# Nanobody substitutions against an Acinetobacter alpha/beta hydrolase

Target, an alpha/beta hydrolase from an unclassified Acinetobacter: MPWIQKNAPAKVDSKKTVLLGSSLGGLSSAYLALENPNQISHVVPLSGSFWWQNAPTDLPNGMSKIIRDKTSQPKQHWFITANSYESSRNNNELSILETSPIVAADLKSKGHDVHYQSYIGGHSYAVWQVALQDALKHFFVHK

Starting nanobody (the binder), numbered sequentially along the chain: EVQLVESGGGVVQPGGSLRLSCVASRINYRLKIIAWYRQTPGNQRDWLATIVPSGATFYADSVKGRFTVSRDNAKNTVYLQMNSLRPEDTALYYCRDLVRLYWGQGTLVTVSS

Every structure and binding outcome here comes from computation, and nothing has been measured.

## 1. A56D

Is the A56D mutant worth pursuing for binding?

Prediction: Yes, it is expected to bind better, and it becomes the parent, the design on which further mutants are built.

In the binder's CDR2, A56 only grazes target A105. Aspartate reaches target K108 on the same helix and forms a salt bridge, which probably helps in this pose. Binder W103 also gains a hydrogen bond to the backbone of target N91.

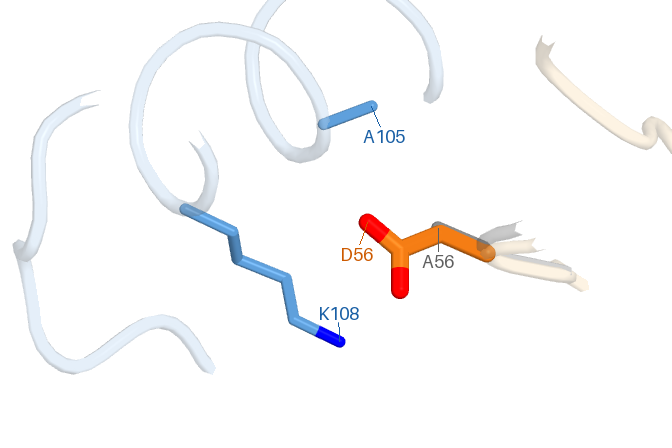
Binder A56D beside target A105 and K108, with the old side chain gray, the new one orange and target residues blue. Each close-up shows one of several predicted models, with close polar atoms joined by dashes; a bond that most other predictions lack is treated as absent in the text.

## 2. I34M + T57S

Would I34M + T57S strengthen the binder's grip on the target?

Prediction: No, modelled binding stays roughly where it is, so the parent stands.

Neither binder position, 34 in CDR1 or 57 in CDR2, holds a steady contact with the target before or after. Both substitutions are conservative, and the interface seems indifferent to the pair.

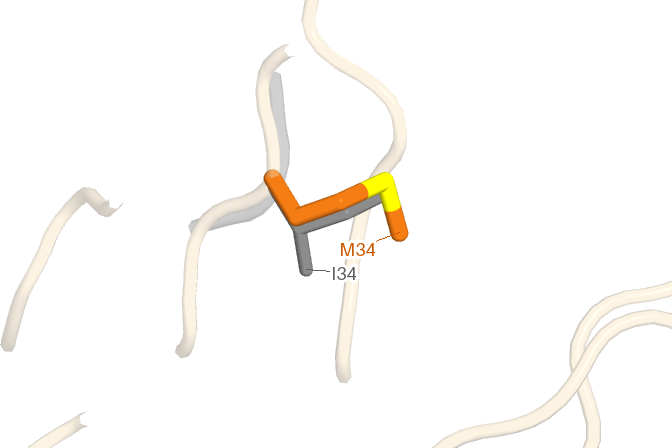
Binder I34M, with no target residue near enough to draw.

## 3. L101Y

Does L101Y improve binding, or is it a liability?

Prediction: Neither; it is computed to be about neutral and is not carried forward.

Leucine and tyrosine at this CDR3 position both rest against target loop residues N92 and L94, so the ring seems to do the same job. Elsewhere, binder Y37 settles against target E98 and binder R96 hydrogen-bonds to target S88, while binder D56 loses its packing against target K108.

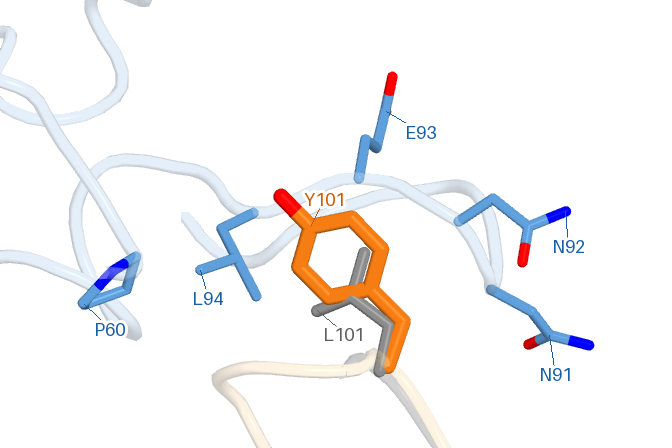
Binder L101Y with target P60 and N91 to L94.

## 4. D56G + Y59K

Does the D56G + Y59K mutant gain or lose affinity?

Prediction: It loses a great deal of predicted affinity and is dropped.

The mutant has no reliable bound pose. In the parent's CDR2, D56 forms the salt bridge with target K108, and the backbone of Y59 hydrogen-bonds to target S118. Glycine removes the acid and may loosen the loop, while lysine replaces a ring with a positive charge. Either could be responsible.

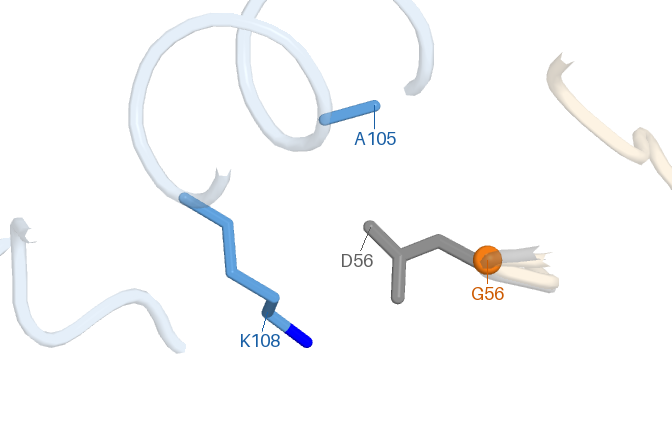
Binder D56G beside target A105 and K108.

## 5. R96H + L101S

Is R96H + L101S worth pursuing for binding?

Prediction: No, it is expected to bind far worse, and the parent is kept.

Again, no dependable pose emerges. In the parent's CDR3, R96 hydrogen-bonds to the backbone of target N91 and E93, while L101 lies against target N92 and L94. Histidine lacks arginine's reach and serine offers little nonpolar surface, so both holds on this loop may suffer.

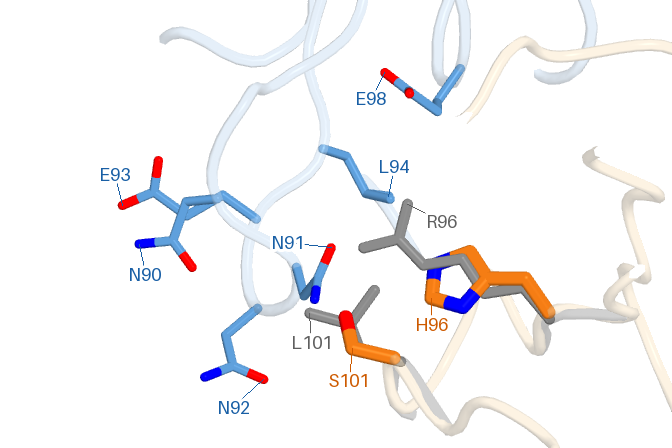
Binder R96H + L101S laid onto the parent's pose, with target N90 to L94 and E98.

## 6. I33W + F58I

Would I33W + F58I tighten the grip?

Prediction: Yes, modelled binding is much stronger, and this mutant becomes the parent.

In CDR1, I33 touches target P60 and I102. Tryptophan instead covers target L59 and P60 and hydrogen-bonds to target D106, a plausible fit for a broad ring with an NH donor. In CDR2, I58 keeps phenylalanine's partners, target P101, A104, A105 and Y116.

The wider interface shifts too. Binder T50 meets target I102, binder D56 meets target S109, and the binder's T57 backbone hydrogen-bonds to target K108. Binder Y37, W47 and Y59 lose their links to target E98, L97 and S118, respectively. The credit belongs to the two substitutions together.

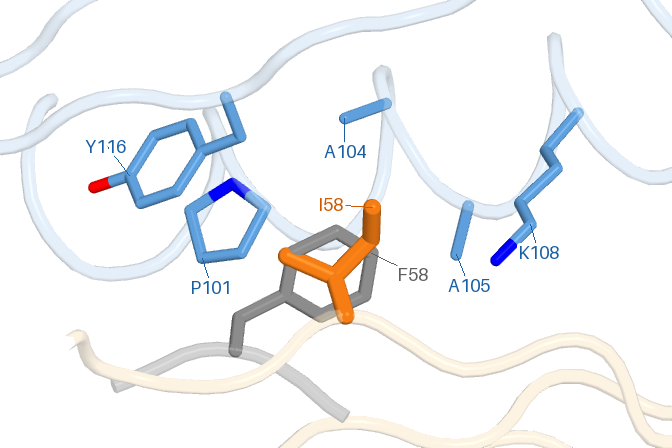
Binder F58I among target P101, A104, A105, K108 and Y116.

## 7. T50D

Is T50D an improvement or a liability for binding?

Prediction: It is a serious liability in the model and is discarded.

T50, in CDR2, sits against the hydrophobic side chain of target I102. With aspartate, no convincing pose is found. Burying a charge against this nonpolar part of the helix is probably costly.

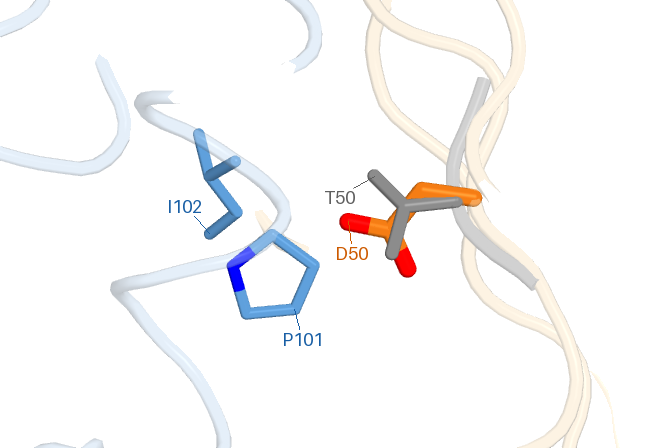
Binder T50D laid onto the parent's pose, beside target P101 and I102.

## 8. V99I + R100P

Does V99I + R100P gain or lose affinity for the target?

Prediction: Computed affinity falls sharply, so the parent stays.

In CDR3, V99 touches target D58 and L59, and isoleucine extends this to target T57 and P60. Binder R100 merely brushes target T57, and proline makes no lasting contact. These changes hardly explain so large a loss, though proline restricts the backbone and might distort CDR3.

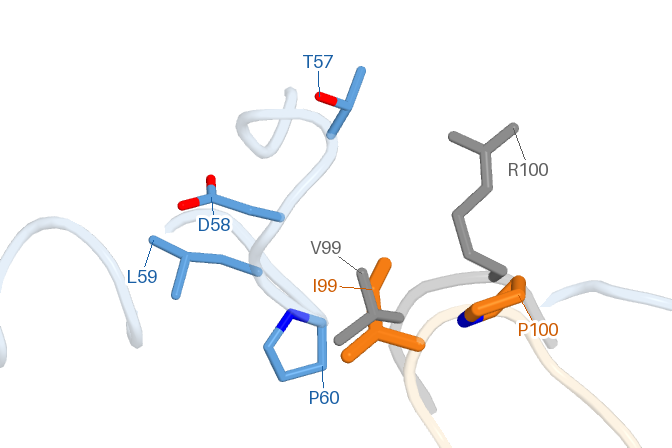
Binder V99I + R100P beside target T57, D58, L59 and P60.

## 9. S54N

Is the S54N mutant worth pursuing for binding?

Prediction: No, it is expected to bind worse and is set aside.

S54, in CDR2, scarcely reaches target S109. Asparagine presses against that residue and hydrogen-bonds to its backbone. Binder W33 also gains packing against target R68 and D106, and binder V52 against target D106. The contacts do not explain the loss: a busier interface need not be a better one.

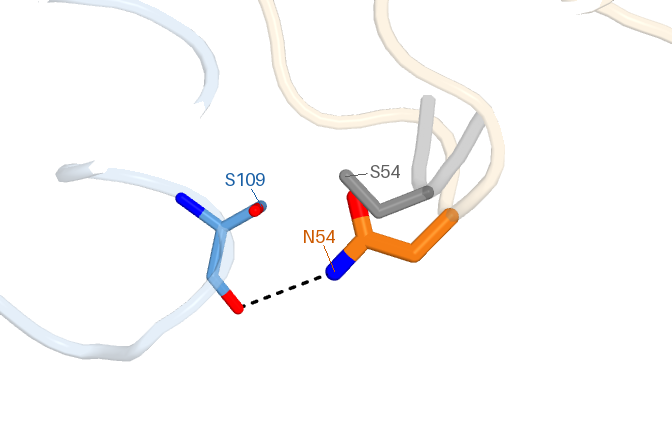
Binder S54N next to target S109.

## 10. D56R + Y59R

Would D56R + Y59R strengthen the grip?

Prediction: No, modelled binding is about the same, and the parent is retained.

In this parent, D56 lies against target K108 and S109 without the earlier salt bridge, and arginine keeps both contacts. Binder position 59 has no steady partner either way, and binder S54 gains a hydrogen bond to target S109. Tolerance of this charge reversal suggests that position 56 does not need an acid in the current pose.

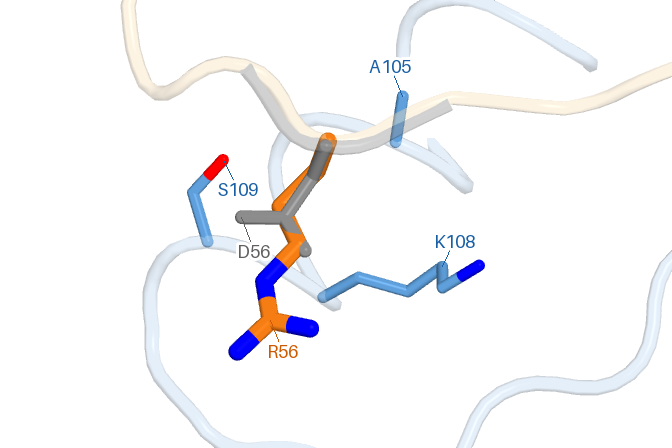
Binder D56R beside target A105, K108 and S109.

## 11. R96Q

Does R96Q help binding, or is it a liability?

Prediction: It is computed to be a major liability and is not kept.

Binder R96 hydrogen-bonds to the backbone of target N91, and with glutamine the complex has no trustworthy pose. Glutamine can donate hydrogen bonds, but it is shorter and uncharged. Arginine's reach or charge therefore seems important, which could also account for mutant 5.

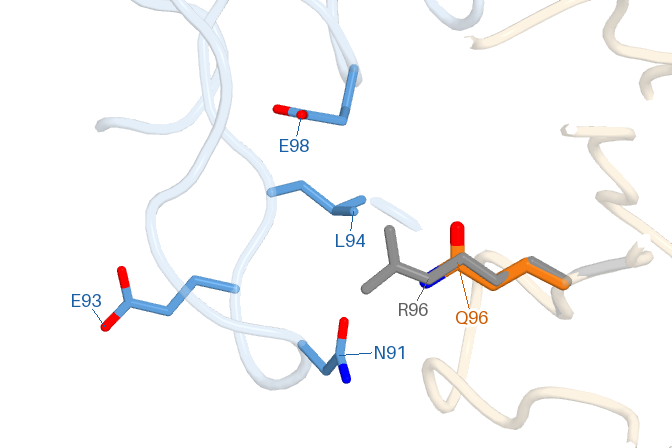
Binder R96Q laid onto the parent's pose, with target N91, E93, L94 and E98.

## 12. V99I

Does V99I alone gain or lose affinity?

Prediction: Neither; predicted affinity is essentially unchanged, as is the parent.

Isoleucine, like valine, rests on target D58 and L59. Since the extra carbon is tolerated here, the loss in mutant 8 points to R100P, alone or through its pairing with V99I.

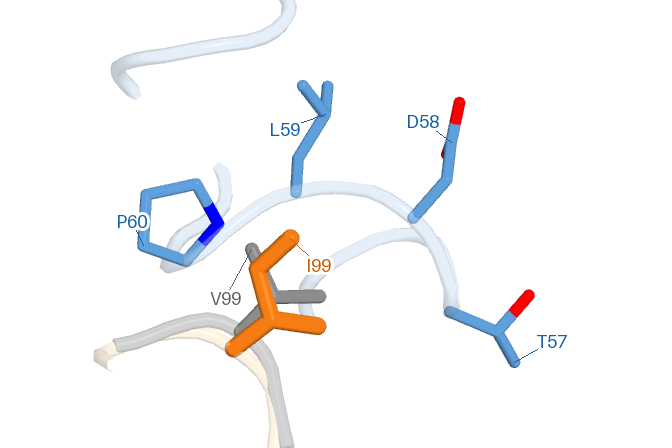
Binder V99I near target T57, D58, L59 and P60.

## 13. I58F + V99Y

Is I58F + V99Y worth pursuing?

Prediction: Not for binding; it is expected to roughly match the parent, which stays.

Restored binder F58 touches the same target residues as isoleucine. Binder Y99 spreads across target T57 to P60 and hydrogen-bonds to the target's T57 backbone. Binder Y37 and R45 gain hydrogen bonds to target E98 and N91, while binder W33 gains contact with target I102 but loses its bond to target D106. Binder W47 and T50 lose contact with target P101 and I102.

Gains and losses may cancel. The result hints that I33W matters more than F58I in mutant 6, although V99Y clouds the comparison.

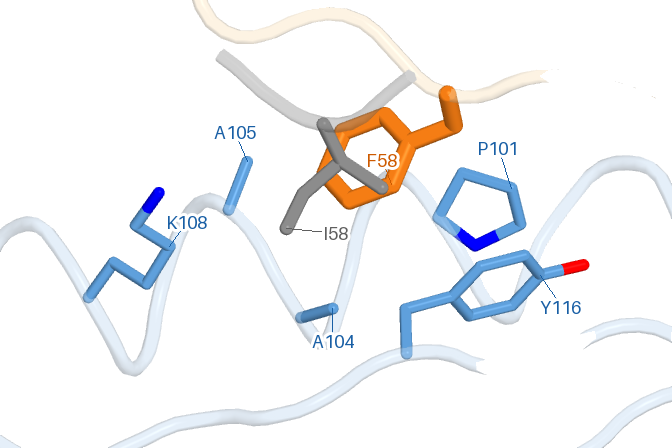
Binder I58F among target P101, A104, A105, K108 and Y116.

## 14. T50Y

Would T50Y give the binder a firmer grip?

Prediction: No, the modelled grip is much weaker, and the mutant is dropped.

Threonine touches only target I102. Tyrosine adds target E98 and P101, with a hydrogen bond to the E98 backbone, but binder W103 loses its packing against target N91. The bulky ring may push the partners out of register. Together with T50D, this suggests a site suited to something small and uncharged.

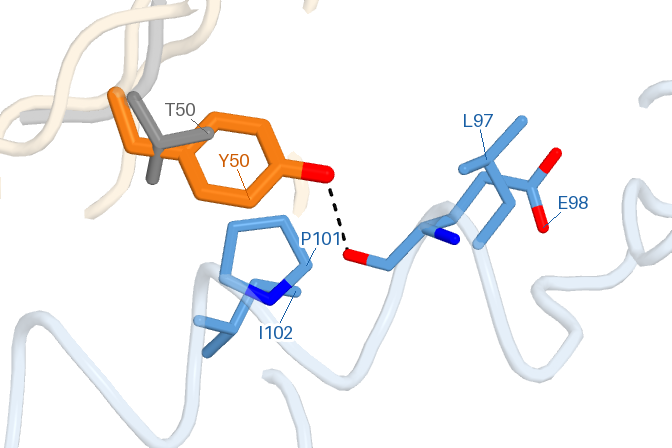
Binder T50Y with target L97, E98, P101 and I102.

## 15. S54P

Does S54P improve binding or hinder it?

Prediction: Neither; it is about neutral in the model, so the parent remains.

Proline, like serine, only skims target S109. Binder W33 and the backbone of binder P53 pick up target R68, and binder V52 meets target D106. Position 54 may accept compact residues more readily than asparagine.

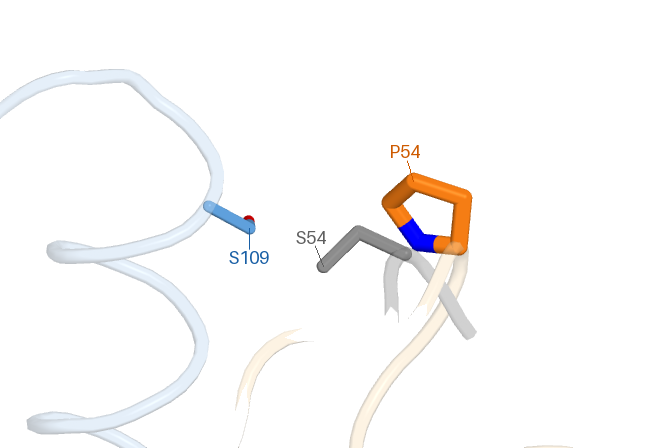
Binder S54P next to target S109.

## 16. Y59R + L101F

Does Y59R + L101F gain or lose affinity?

Prediction: Neither; computed affinity holds about level, and neither substitution is kept.

Binder position 59 again has no steady partner. Binder F101 covers target N92, E93 and L94, just as leucine does in the parent. As with L101Y, a ring seems to fit without adding anything.

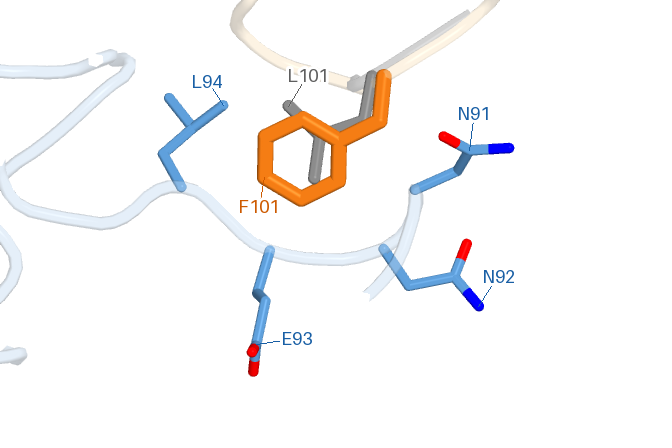
Binder L101F beside target N91 to L94.

## 17. I34V + T57V

Is the I34V + T57V mutant worth pursuing for binding?

Prediction: Yes, it is expected to bind better, and it replaces the parent.

Binder position 34 has no steady target contact with either side chain. Binder V57 keeps threonine's hydrogen bond to target K108, which is made through the binder's backbone. The contacts do not explain the gain. The valines might subtly adjust CDR1 and CDR2, but neither is tested alone.

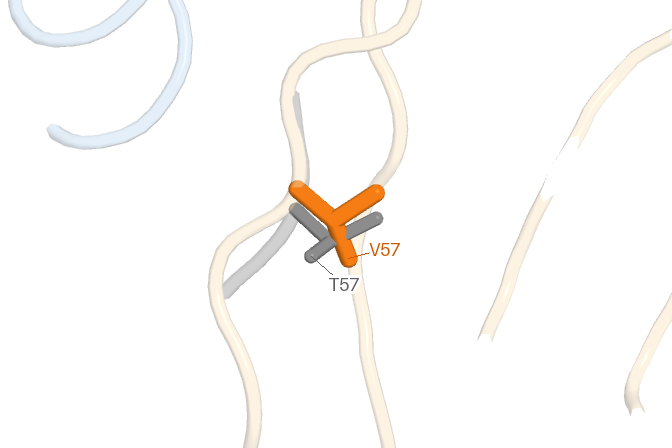
Binder T57V, with no target residue close enough to draw.

## What this target wants from a binder

The best design carries I33W + I34V + A56D + T57V + F58I. It has a confidently modelled interface and is predicted to bind far better than the starting nanobody.

Its sequence is: EVQLVESGGGVVQPGGSLRLSCVASRINYRLKWVAWYRQTPGNQRDWLATIVPSGDVIYADSVKGRFTVSRDNAKNTVYLQMNSLRPEDTALYYCRDLVRLYWGQGTLVTVSS

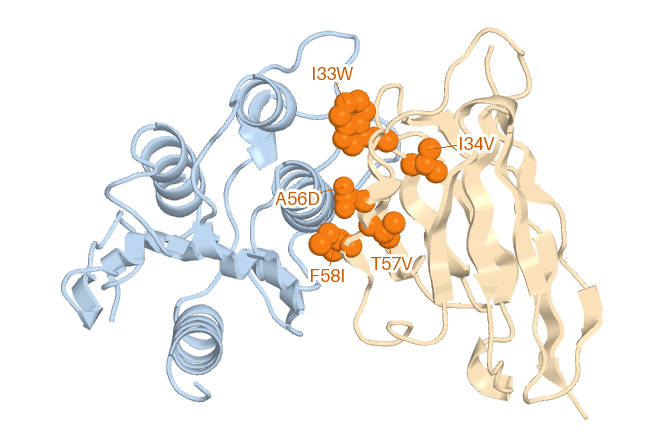
The final complex, with the target pale blue, the binder pale orange and side chains that differ from the start as orange spheres.

Along the target helix from P101 to S109, the predictions favor small, uncharged T50 against target I102 and a hydrophobic residue at binder position 58, isoleucine or phenylalanine, over target A104, A105 and Y116. Binder W47, V52 and L98 add nonpolar contacts, and binder D61 hydrogen-bonds to target Q117. Aspartate at binder position 56 is favored over alanine early on, though its charge later appears dispensable. The valines at 34 and 57 are favored as a pair.

At the target's loops, the predictions favor binder W33, introduced with I58, which covers target L59 and P60 while bonding to target D106. Binder position 99 accepts valine or isoleucine beside target D58 and L59. The target loop from N91 to L94 is best served by arginine at binder position 96 and leucine or an aromatic ring at 101, with binder W103 alongside.

The predictions argue against aspartate or tyrosine at binder position 50, replacing R96, asparagine at 54, the D56G + Y59K pair and probably proline at 100. Several mutants add contacts yet lose predicted affinity, so a substitution is best judged by how the whole binder fits.